Q: The target is the ribonuclease P protein component from Bacteroidota: MERPLSAVPDQQFPKRERLTSKKKIEELFKKGSSVYLYPFRLQYLPGPPADDARPEVLFSVSKRYFKRAVDRNLIRRRLREAYRTSRAELLGGVPPAKLPACVAFVYTAKEPLAFDLLKKKLILVWQRMLLQEEPPKSSSK

The starting nanobody, numbered sequentially, is: QVQLVESGGGLVQAGGSLRLSCAASGFTSSINYAAWYRQAPGKEREWVAAISDDGDQTKYADSVKGRFTISRDNAKNTVYLQMNSLKPEDTAVYYCYVTRGGVYWGQGTQVTVSA

This is the structural model for those sequences.
Amino acid sequence: MERPLSAVPDQQFPKRERLTSKKKIEELFKKGSSVYLYPFRLQYLPGPPADDARPEVLFSVSKRYFKRAVDRNLIRRRLREAYRTSRAELLGGVPPAKLPACVAFVYTAKEPLAFDLLKKKLILVWQRMLLQEEPPKSSSK
Amino acid sequence: QVQLVESGGGLVQAGGSLRLSCAASGFTSSINYAAWYRQAPGKEREWVAAISDDGDQTKYADSVKGRFTISRDNAKNTVYLQMNSLKPEDTAVYYCYVTRGGVYWGQGTQVTVSA
Repeated sequence: MERPLSAVPDQQFPKRERLTSKKKIEELFKKGSSVYLYPFRLQYLPGPPADDARPEVLFSVSKRYFKRAVDRNLIRRRLREAYRTSRAELLGGVPPAKLPACVAFVYTAKEPLAFDLLKKKLILVWQRMLLQEEPPKSSSK
Repeated sequence: QVQLVESGGGLVQAGGSLRLSCAASGFTSSINYAAWYRQAPGKEREWVAAISDDGDQTKYADSVKGRFTISRDNAKNTVYLQMNSLKPEDTAVYYCYVTRGGVYWGQGTQVTVSA
């Protein structure tokens, strides 16, 4: 009995989907895998997500390229909005085993970009993350 | 209206080949992520293969690696699944799955592999 529930968009970004744990953030950037598609580098840890098949997500904007906090906050707000409105396309029909436990969207452009472009690229880099093959290792399965 | 039209299913003897097609129409531009899923009677729908928007990255379930090849033609907005060395275990309804501004499923096409 299939239910195409993913055809009804869920466009919320609740607090429990926000990656805030300092320990998890440190692990993510030290040991996580990455995938790149301008203007994003996605840093992620393998899944499945802990609860409700929902990855925890963080949006990072460099102080190096954007000196004013107001500029960084605007970009983060746009990235959250792009994520929130894309959830159906990002998560729909994807088995929990294929989703990461947590993801950081690291914004790598040196200038603000148009919202439609951000949303398009956000979706594409996420989907490329889902397609990454894990390299074989002789000491692990 | 967005439409996915699947074709290429049918009955084939073990060891044979089939090529599934999924033509996407009604989108304003090329589809993004695409995949094939399958569902055998009494089993849950399982992921089979997936392909990135530009076709450069592909991924396969272990049970089909080396036998199945996913591809796409973005000019025709069409996704393909070449299935070689078919086994009776591959018998299922095969579903096209695409994304572009949402998630879309095809109606499914039956593949039956006889011993």

All structures and binding outcomes here are computed predictions, and none has been measured.

True or false: Y33A in the binder's CDR1 lowers predicted affinity.

A: True, by a lot. The tyrosine lies against target Q127 and L131, and its backbone hydrogen-bonds to Q127. With alanine, no reliable pose emerges, probably because a methyl group covers too little of that surface.

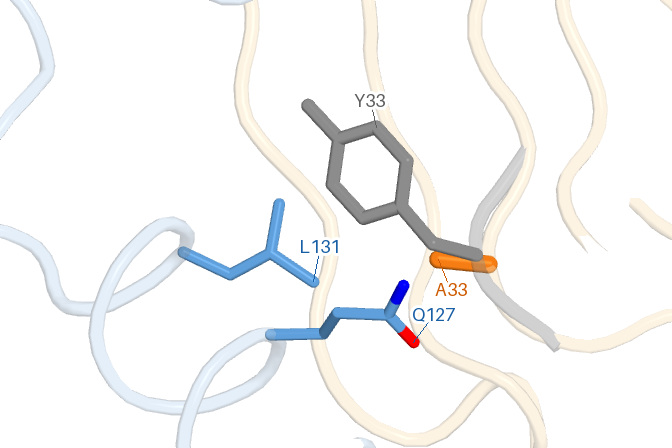
Y33A overlaid on the parent pose near target Q127 and L131, with the old side chain gray, the new orange and target residues blue. Throughout, dashed lines are the polar contacts of just the one model drawn; the discussion ignores those that don't recur across predictions.

Q: Does N32Q+R100P+V103I improve predicted affinity?

A: No, it drops sharply, and the pose becomes uncertain. In the parent sequence, N32 and the R100 backbone hydrogen-bond to target E89, while V103 touches target G92. Proline lacks a backbone NH to donate, which may matter, but the three changes cannot be separated.

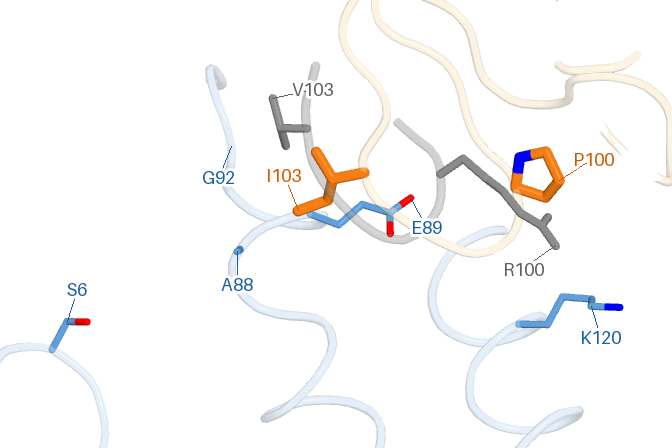
V103I and R100P with target A88, E89, G92 and K120.

Q: Does N32Q+Q57N+G101Y weaken modelled binding?

A: Yes, greatly, leaving no convincing pose. Binder N32 and the G101 backbone normally engage target E89, and binder Q57 rests on target R128 and L131. Altered amide reach or a bulky ring in CDR3 could be responsible.

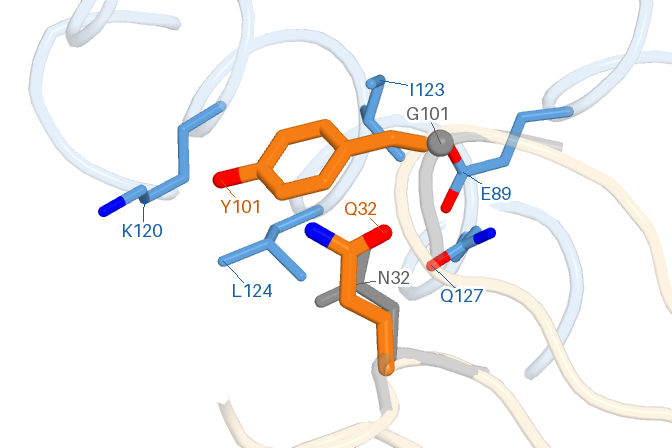
N32Q and G101Y overlaid on the parent pose near target E89, K120, L124 and Q127.

Q: Would T58E in CDR2 count as affinity-maturing?

A: No, predicted affinity erodes badly, and the binder cannot be placed reliably. T58 only grazes target L131 and E133. Repulsion from E133 is conceivable, but such faint contacts explain little.

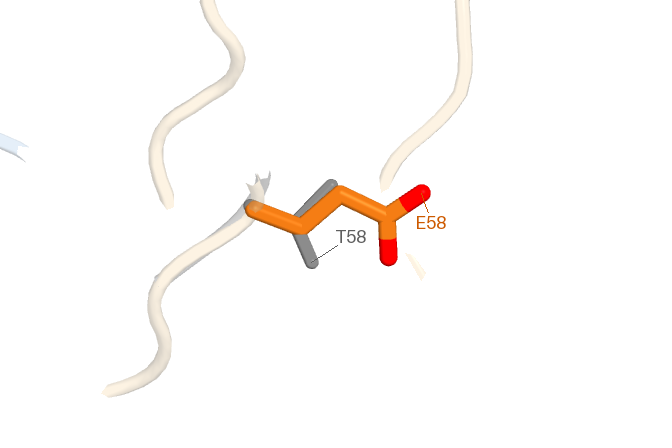
T58E overlaid on the parent pose, with no target residue close enough to draw.

Q: True or false: with D53T, the binder is predicted to bind less well than the parent sequence.

A: False; it is predicted to bind better. This CDR2 position keeps its packing on target L124 and trades a salt bridge with target R128 for side-chain and backbone hydrogen bonds to target Q127. These apparently outweigh contacts lost by binder N32 and Y33. D53T is carried forward.

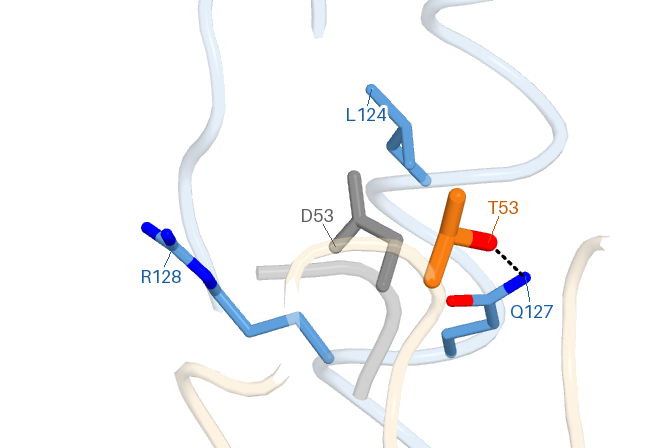
D53T with target L124, Q127 and R128.

Q: Does S30N improve predicted affinity?

A: No, it holds about steady. Neither residue at this CDR1 position makes lasting target contact. Binder Y33 regains its packing on target L131, but the change is not kept.

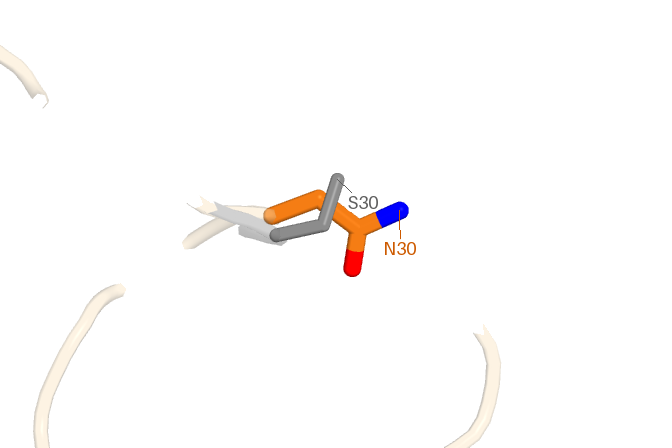
S30N, with no target residue close enough to draw.

Q: Does G26A+F27D+Y104F weaken modelled binding?

A: Yes, it does. None of these CDR1 and CDR3 positions touches the target consistently, before or after, so contacts offer no explanation. An effect on loop shape is possible.

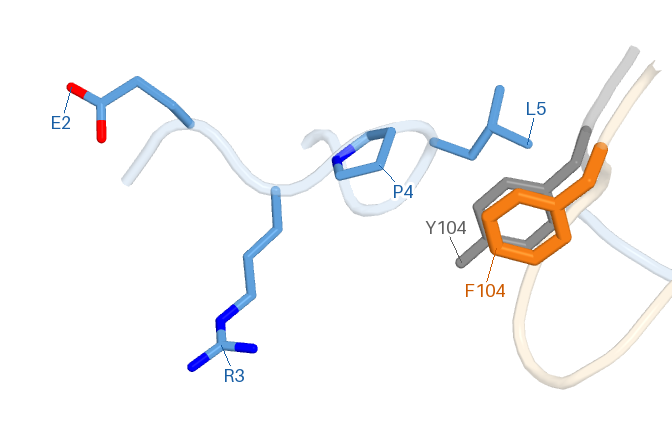
Y104F with target E2, R3, P4 and L5.

Q: Would Y33L count as affinity-maturing?

A: Yes, predicted affinity rises. Leucine keeps the packing on target Q127 and adds target G93. Binder W47 gains a hydrogen bond to the G93 backbone and settles against target V94 and P95, while binder Y37 and V103 each lose a contact. A compact hydrophobic side chain may let the framework sit more snugly. This candidate becomes the parent sequence.

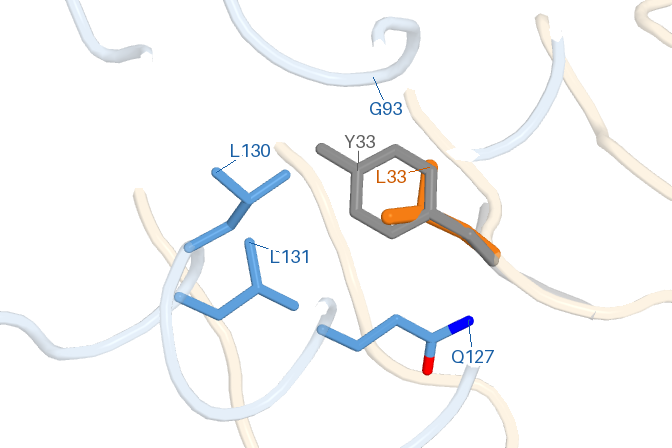
Y33L with target G93, Q127, L130 and L131.

Q: True or false: I31L lowers predicted affinity.

A: False; it stays about level. Neither isomer at this CDR1 position makes steady target contact, and the parent sequence stands.

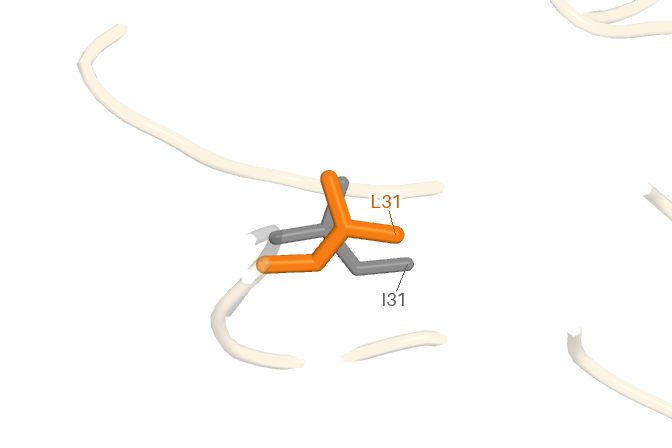
I31L, with no target residue close enough to draw.

Q: Does I31L+T53D+R100N improve predicted affinity?

A: Yes, it improves. D53 gives up threonine's bonds to target Q127 and restores the salt bridge with target R128. N100 hydrogen-bonds through its backbone to target E89, which R100 only brushes in the parent sequence. Binder N32 gains contacts with target K120 and L124, and the binder's L33 backbone bonds to Q127.

L31 still makes no steady contact and is neutral alone, so the other two changes are likelier contributors, though neither is isolated here. All three are carried forward.

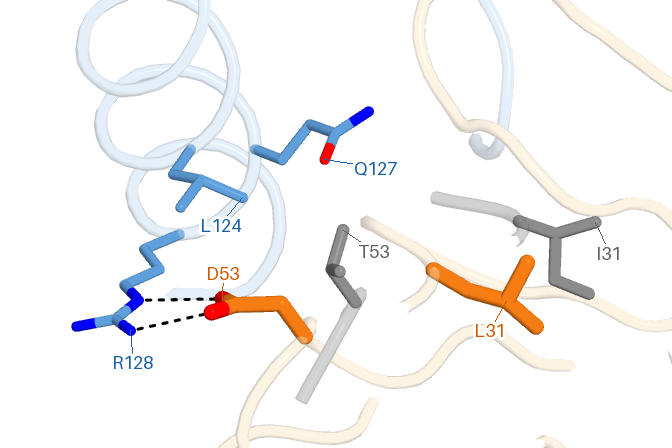
T53D and I31L with target L124, Q127 and R128.

Q: Does S30G+L33Y+D53W weaken modelled binding?

A: Yes, severely, and no dependable pose remains. Binder S30 only skims target K120, but the other changes remove leucine's fit against target G93, Q127 and L131 and aspartate's pairing with target R128. Two large rings might crowd this patch, although tyrosine is accommodated in earlier designs.

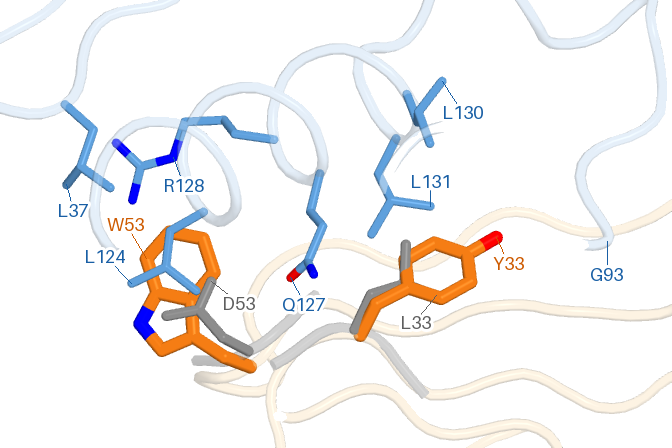
L33Y and D53W with target G93, L124, Q127, R128 and L131.

Q: Would N32R+T99R+V103L count as affinity-maturing?

A: No, predicted affinity falls steeply, with no credible pose. In the parent sequence, N32 hydrogen-bonds to target E89 and K120, T99 to target E89 and Q127, and V103 lies against target A88 and E89. Arginine might seem a natural partner for E89, but is perhaps too long for this network. No single change can be blamed.

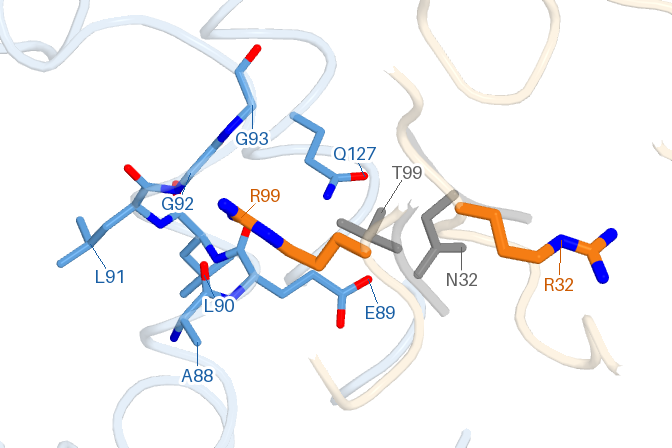
T99R and N32R overlaid on the parent pose near target A88, E89, G92 and Q127.

Q: True or false: G102I in CDR3 lowers predicted affinity.

A: True, by a wide margin. The glycine's backbone hydrogen bond to target E89 disappears, and isoleucine merely grazes target K120. Binder A50 also loses contact with target L131. A branched residue probably resists the loop shape that glycine allows.

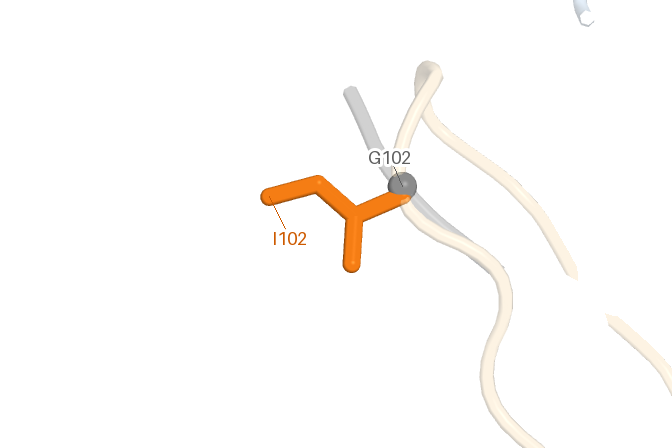
G102I with the parent binder overlaid on the new pose and no target residue close enough to draw.

Q: Does L33Q improve predicted affinity?

A: No, it drops. Glutamine retains the backbone bond to target Q127 and the packing on Q127 and L131, but loses contact with target G93. Its polar tip likely suits this spot less well than leucine's hydrocarbon.

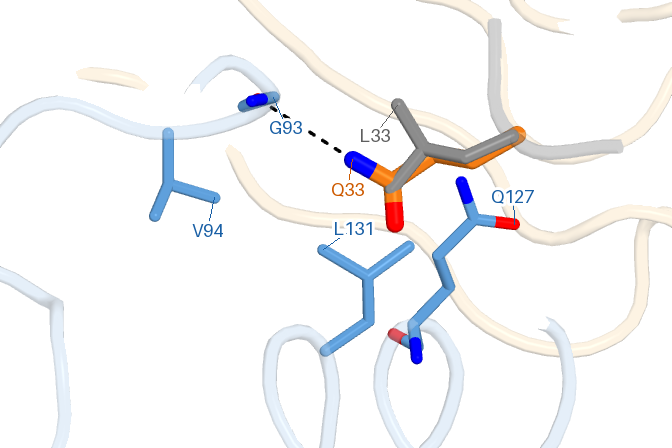
L33Q with target G93, V94, Q127 and L131.

Q: Does I51F in CDR2 weaken modelled binding?

A: Yes, drastically, and the pose is no longer trustworthy. I51 hardly reaches target L131, so lost contact is a poor explanation. This position usually points into the nanobody core, where a ring could distort the loop.

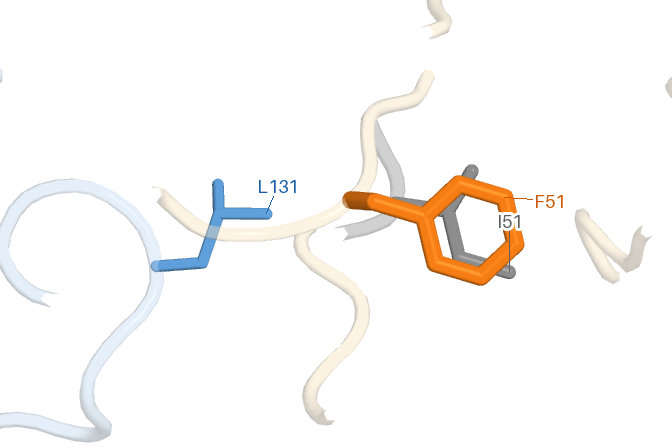
I51F overlaid on the parent pose near target L131.

Q: Which design comes out best?

A: The one carrying I31L+Y33L+R100N, with position 53 back to aspartate. It has a confidently modelled interface and is predicted to bind far better than the start: QVQLVESGGGLVQAGGSLRLSCAASGFTSSLNLAAWYRQAPGKEREWVAAISDDGDQTKYADSVKGRFTISRDNAKNTVYLQMNSLKPEDTAVYYCYVTNGGVYWGQGTQVTVSA

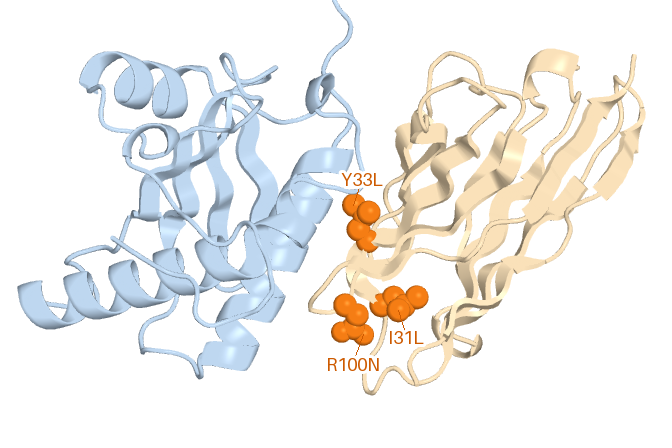
The final complex, with the target pale blue, the binder pale orange and side chains differing from the start as orange spheres.

Q: What does this target want from a binder?

A: The predictions favor surrounding target E89 with hydrogen bonds, from short polar side chains at binder N32 and T99 and from the backbone of N100, G101 and G102.

Against target G93, Q127 and L131, they favor a medium-sized hydrophobic residue at binder 33, where leucine beats tyrosine and glutamine, and alanine fares poorly. The binder's aromatic Y37, W47 and Y97 hold the target loop around G93, while A50, Q57 and K59 cover target L131.

Binder D53 and D54 pair with target R128, although threonine at 53 does better in the starting background, so that preference seems to depend on context.

The predictions argue against isoleucine at binder 102, phenylalanine at 51 and glutamate at 58. Combinations that lengthen N32 while adding bulk or proline to CDR3 are also disfavored, though their individual effects remain unresolved.